The target was a helix-turn-helix transcriptional regulator from unclassified Chloroflexota, possibly just one domain of it.

Target sequence: MVRTDDARLEQRVQHRGMDEVPVPSSRKREVLELVAAGYATKQIAARLGISTAAVDKHLRQLFRRYGVPNRAALVGAAYRRAHIA

Starting antibody Fv, heavy chain (HC) and light chain (LC), each numbered sequentially: VH: QVQLKESGPGLVAPSQSLSITCTVSGLSLTSFNVNWVRQPPGKGLEWLGMIWANGSTSYNSTLKSRLSISKDNSKSQIFLKMNSLQTIDDARYYCVREDLRREPESYWGQGTLVTVSA VL: QAVVTQESALTTSPGETVTLTCRSSTGASIKDYDVNWVQEKPDHLFTGLIGADNNRVPGVPARFSGSLIGDKAALTITGAQTEDEAIYFCALFYSDSWVFGGGTKLTVL

In silico complex, binder last:
């Protein structure tokens, strides 16, 4: 079952002819969106009800997935792939 | 189908520099991270460093002063350079690709043997 | 720098289930690392088996699975085959660096 947001993002990725990096899973997607909105690690942890260590692990996985070593580059890479608005 | 192939000098004199080229076919180098790993004869694996898809680099802290990793996206090549080789640097050197399309996974080249000998 | 510990050797028989383990000596819990498993076969043939979040690399037989058991990462081979005789490395990723374990030599008799 594809949610409206997921379907729209998948369509935008296909339309732009970008890399075939899939849209991240639900939890990693939530972390990515909050990073893009400017939230700090502690704020993300509080908002999602998880530890800061868990947020950091999701971030490290996102960095590797998008091929970038830091938050600023992560947001840019995700925008270029239309994974975030 | 993505393939990785390492090409190196085989034999290097002590104190000289090593250059190894990893040639990738099948996908753009902007699509994945590439790691360099070595295995000394009869020993385990040692991570040397990586080049991220965006061109940034990360290095094994104990070797960082002697290492340089770079790439040429237009040639689909990744380069490992290592200075001041000694016999402790004898190893088979590998480039290892991470698949960015899902959770990171590794795909290995065949490796190239480097021997440091006078 | 983390020290990653694996069994040096294990022996099993065809059809048996065997579990290889991997742990870190650092203060960070194993659950905080990304854990990969890699197989080495003769003539320096390396194959990735298990990636982050215990995802099996495409093409790897379903008998290979990764998990967390207590403070260790585990690679389980359910119904071991003679061709599974190999050396198995775990690798832990934290921050921007990998660290490999020493490898486990699996013998299938």

All structures and binding effects described here were predicted by computation, and none was measured.

The first round made the change HC Ser56Tyr in CDR-H2, where the serine rested against target Pro69. Computed binding went down, and the starting design remained the baseline. The model could not place the variant reliably, perhaps because the ring needed more room than this loop offered.

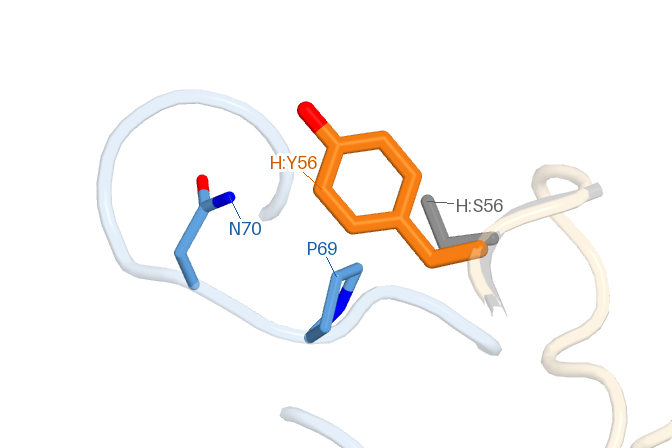
HC Ser56Tyr is shown near target Pro69 and Asn70, with the old side chain gray, the new one orange and target residues blue. These views use one predicted model apiece and draw its polar contacts as dashes; the discussion ignores those that don't recur across predictions.

HC Ser106Phe replaced a CDR-H3 serine that had no lasting contact with the target. The change was computed to be favorable and entered the baseline. The phenylalanine made no lasting contact either. LC Asp32 gained packing on target Ala53, while HC Arg101 lost it on target Pro22 and LC Tyr94 on target Arg60. These shifts did not explain the gain, which may have been indirect.

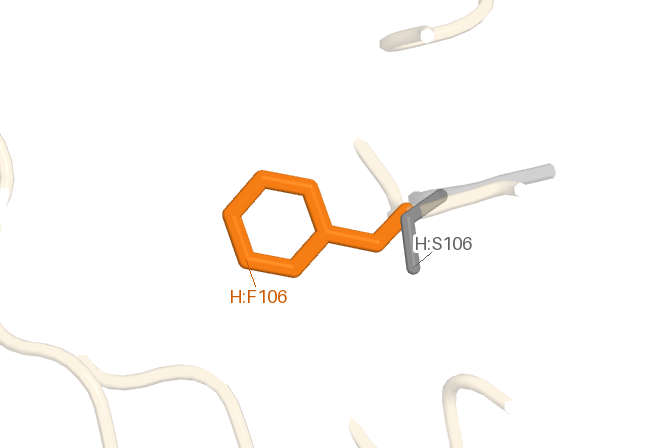
HC Ser106Phe is shown with no target residue close enough to draw.

Next came HC Glu98Met, at a CDR-H3 glutamate that formed a salt bridge with target Arg64. Predicted binding was far weaker, and the glutamate stayed. No dependable pose emerged, probably because neutral methionine could not balance the arginine's charge.

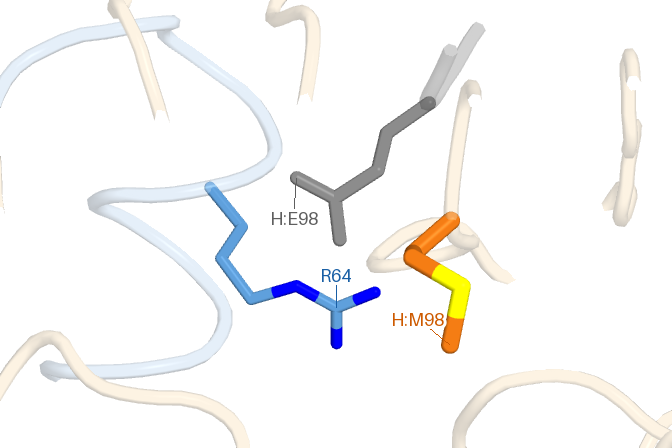
HC Glu98Met is shown beside target Arg64.

LC Lys31Arg altered a CDR-L1 residue whose backbone hydrogen-bonded to target Lys57. The variant was much less likely to bind, by the model, and was dropped. Its placement was uncertain. Arginine preserved both charge and backbone, so the original contact did not account for the loss.

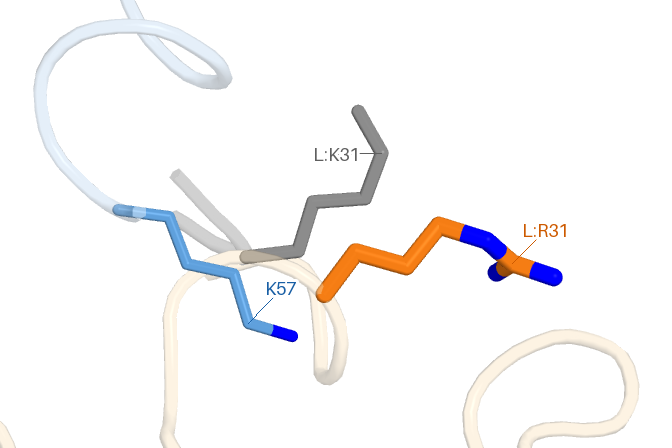
LC Lys31Arg is shown beside target Lys57.

In CDR-H1, HC Asn33Asp changed a side chain that hydrogen-bonded to the backbone of target Arg64. Computed binding went down sharply, leaving the baseline as it was. The complex had no reliable pose. Asparagine may have donated its bond to a backbone carbonyl, which charged aspartate could not do.

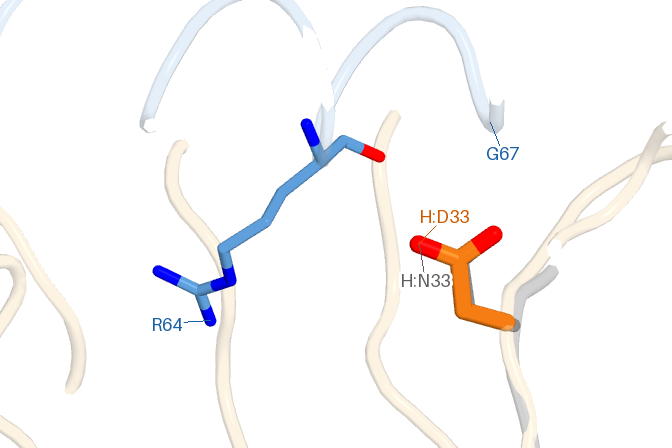
HC Asn33Asp is shown with target Arg64 and Gly67.

HC Leu100Met exchanged a CDR-H3 leucine that lay against target Arg65. Predicted binding was about the same, so leucine was retained. Methionine packed on the same arginine, and LC Tyr94 regained target Arg60. Either hydrophobic side chain apparently suited the arginine's nonpolar stem.

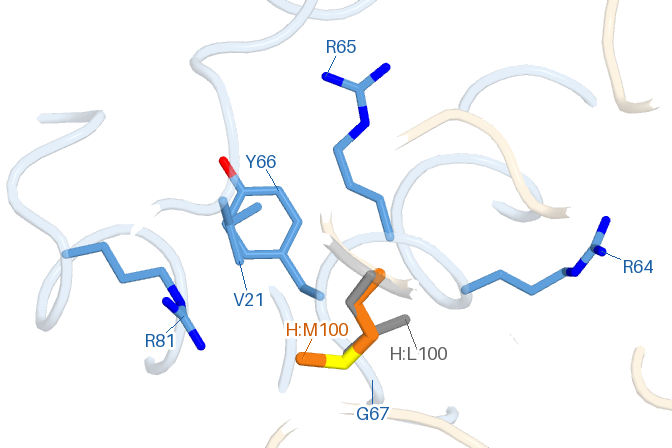
HC Leu100Met is shown among target Val21, Arg64, Arg65 and Tyr66.

The following round tried HC Ala53Tyr. This CDR-H2 alanine packed on target Gly67 and shared a backbone-to-backbone hydrogen bond with it. The change was predicted to impair binding severely and was discarded. The model found no convincing arrangement, suggesting that a large ring obstructed the close approach of the two backbones.

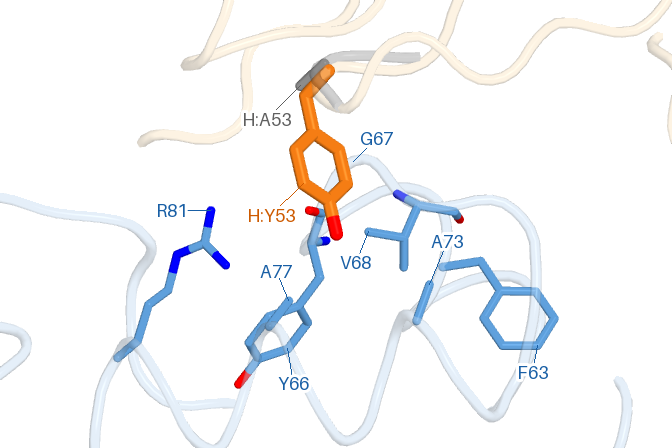
HC Ala53Tyr is shown near target Tyr66, Gly67, Val68 and Arg81.

HC Ala53Asn put a polar amide at the same alanine facing target Gly67. This was computed to be strongly unfavorable, and alanine stayed. Again the pose was unresolved. Two chemically different, larger residues had fared similarly, which pointed to limited space.

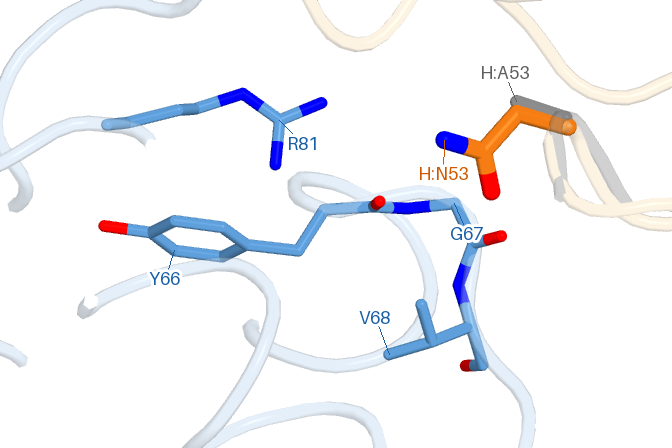
HC Ala53Asn is shown near target Tyr66, Gly67, Val68 and Arg81.

One position along, HC Asn54Arg replaced a residue that packed on target Val68 and also paired its backbone with target Gly67. Predicted binding became much weaker, so the change was rejected. No trustworthy pose was obtained. A long, positive side chain may have disturbed the turn or been repelled by this arginine-rich target.

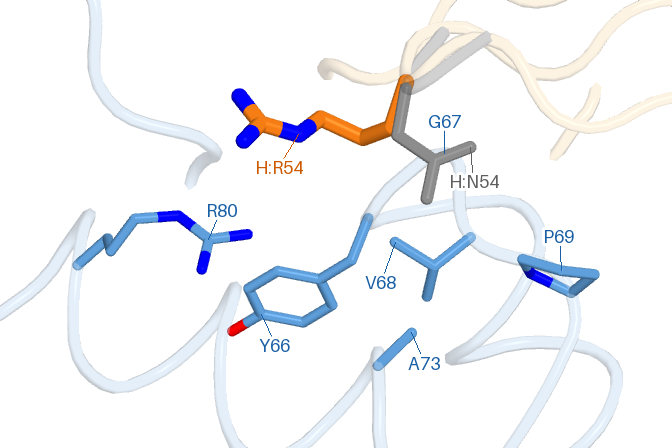
HC Asn54Arg is shown with target Gly67, Val68, Pro69 and Arg80.

LC Ser95Trp enlarged a CDR-L3 residue that only grazed target Arg60. Computed binding held roughly level, and the baseline kept serine. Tryptophan packed on target Asp56, Leu59, Arg60 and Phe63, and LC Tyr94 recovered target Arg60. However, LC Asp32, Asp34 and Phe93 lost their packing on target Ala53, Gln61 and Arg60, respectively. The gains and losses may have cancelled.

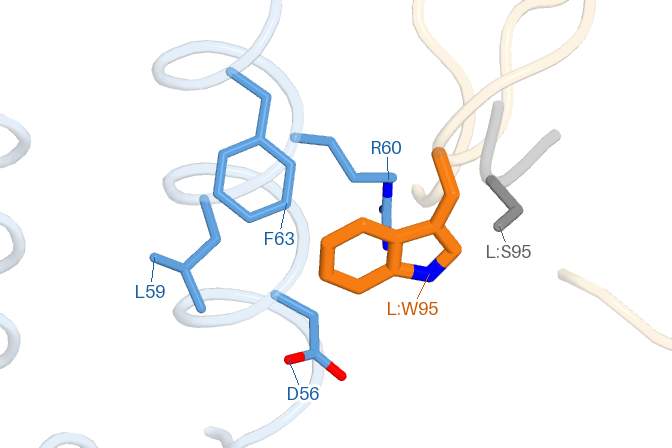
LC Ser95Trp is shown with target Asp56, Leu59, Arg60 and Phe63.

Back in CDR-L1, LC Asp32Thr changed an aspartate that packed on target Ala53 and hydrogen-bonded through its backbone to target Arg60. The variant was less likely to bind, by the model, and was set aside. Threonine kept the backbone bond but lost the packing, while LC Tyr33 gained a backbone bond to target Lys57 and LC Tyr94 packed on target Arg60. Removing a negative charge near these basic residues probably outweighed the additions.

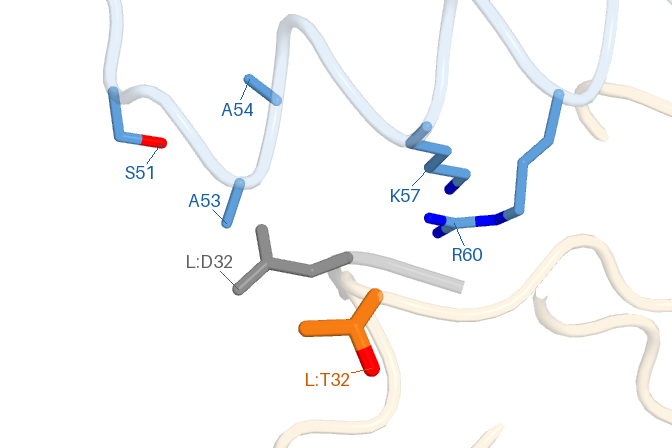
LC Asp32Thr is shown near target Ala53, Lys57 and Arg60.

HC Glu103Gln neutralized a CDR-H3 residue that formed a salt bridge with target Arg65. Computed binding went down, and glutamate remained. Glutamine scarcely reached the arginine. LC Asp32 and Asp34 lost their packing on target Ala53 and Gln61, although LC Tyr94 regained target Arg60. With side-chain shape nearly unchanged, the missing charge was the likely cause.

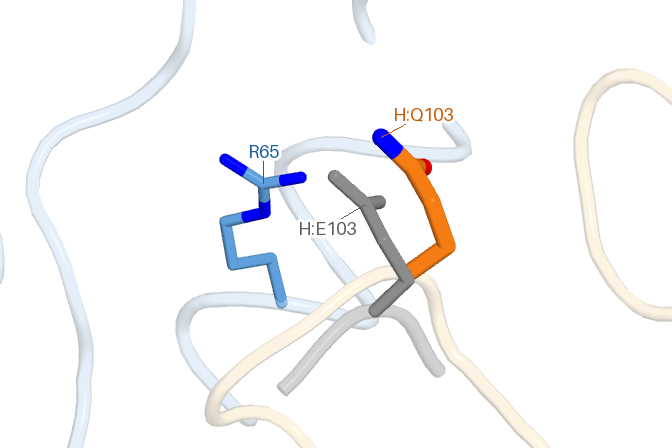
HC Glu103Gln is shown beside target Arg65.

In CDR-L2, LC Asp53Ser replaced an aspartate that made a salt bridge with target Lys28 and a hydrogen bond with target Gln61. The change was predicted to impair binding and was not kept. Serine held no consistent contact, the pose moved, and LC Asp32 and Phe93 lost packing on target Ala53 and Arg60. The carboxylate had probably helped fix the binder's orientation.

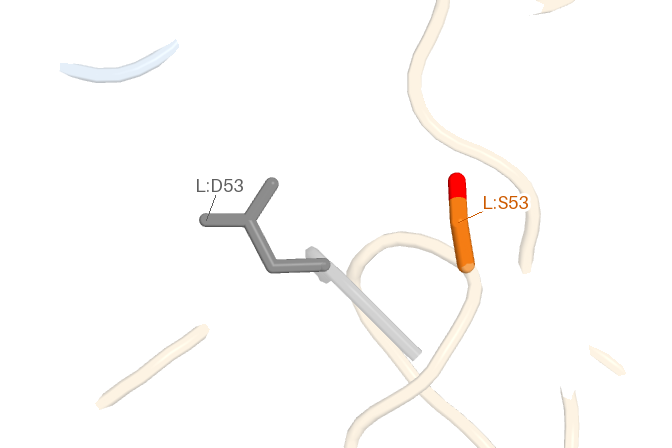
LC Asp53Ser is shown with no target residue within drawing distance.

LC Phe93Tyr added a hydroxyl to a CDR-L3 ring lying against target Arg60 and Arg64. Predicted binding was stronger, and this variant became the baseline. Tyrosine kept both contacts, LC Tyr33 gained a backbone bond to target Lys57, and LC Tyr94 packed on target Arg60. The more polar ring may have suited its charged surroundings, though no hydrogen bond from the hydroxyl was evident.

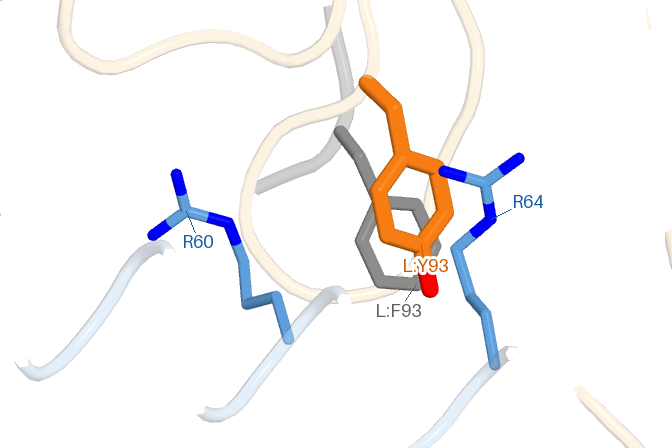
LC Phe93Tyr is shown with target Arg60 and Arg64.

HC Pro104Gly removed a CDR-H3 proline that packed on target Arg64. Computed binding went up, and the change was carried forward. Glycine made only glancing contact, but HC Glu98 now packed on target Arg64, and HC Glu103 on target Gln61 and Arg64. Added room or flexibility probably let both glutamates settle closer.

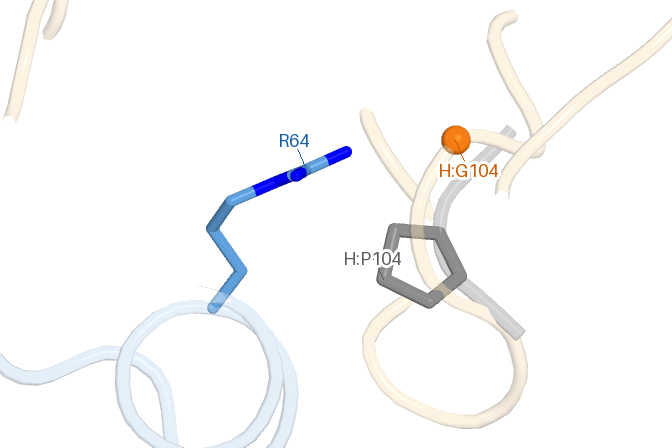
HC Pro104Gly is shown beside target Arg64.

HC Arg101Gly changed a CDR-H3 arginine that, in the current baseline, packed on target Pro22 and hydrogen-bonded through its backbone to target Arg65. It was predicted to improve binding and joined the baseline. The pose shifted, with glycine bonding to the backbone of target Arg65. HC Leu100 gained packing on target Tyr66, and HC Glu103 a salt bridge with target Lys28. Target Gln61 lost its packing with HC Glu103 and its hydrogen bond with LC Asp34. Shedding bulk and positive charge may have eased the loop's approach.

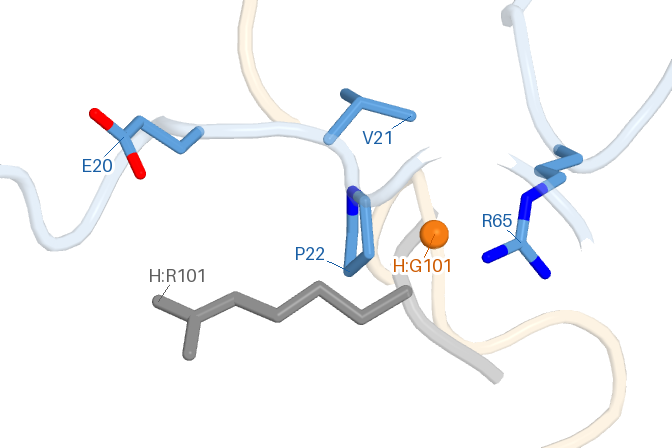
HC Arg101Gly is shown near target Glu20, Val21, Pro22 and Arg65.

The best design overall combined HC Ser106Phe, Pro104Gly and Arg101Gly with LC Phe93Tyr. Its predicted binding was far stronger than that of the starting design, and its interface was modelled with confidence.

Final sequences: VH: QVQLKESGPGLVAPSQSLSITCTVSGLSLTSFNVNWVRQPPGKGLEWLGMIWANGSTSYNSTLKSRLSISKDNSKSQIFLKMNSLQTIDDARYYCVREDLGREGEFYWGQGTLVTVSA VL: QAVVTQESALTTSPGETVTLTCRSSTGASIKDYDVNWVQEKPDHLFTGLIGADNNRVPGVPARFSGSLIGDKAALTITGAQTEDEAIYFCALYYSDSWVFGGGTKLTVL

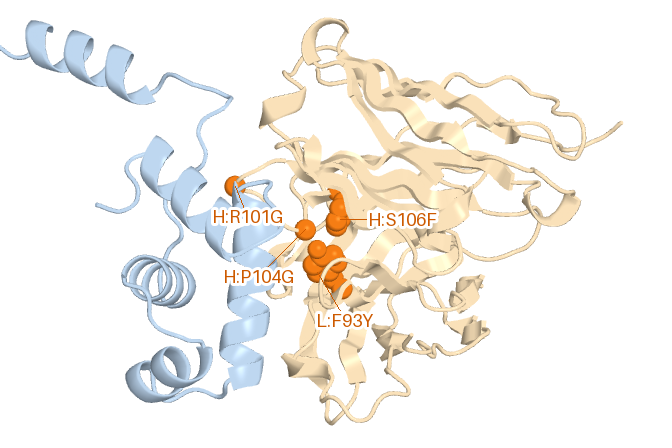
The final complex is shown with the target pale blue, the binder pale orange and the changed side chains as orange spheres.

The predictions favored acidic side chains facing the target's basic helical surface. HC Glu98 and LC Asp34 paired with target Arg64, HC Glu103 with target Arg65 and Lys28, and LC Asp53 with target Lys28. Aromatic rings completed this patch, with HC Trp52, LC Tyr93 and LC Trp98 on target Arg64, and both LC Tyr93 and Tyr94 on target Arg60.

Against the target's Gly67 to Pro69 loop, the model preferred compact HC Ala53, Asn54 and Ser56, with neutral HC Asn33 bonding to the target backbone nearby. In CDR-H3 it favored glycine at HC 101 and 104, and accepted leucine or methionine at HC 100. Phenylalanine at HC 106 was favored without any steady target contact.

The changes to avoid, by these predictions, were neutralizing HC Glu98, HC Glu103, LC Asp32 or LC Asp53, enlarging the small CDR-H2 residues, putting aspartate at HC 33, and swapping LC Lys31 for arginine. Extra contact alone, as with LC Trp95, did not raise computed binding.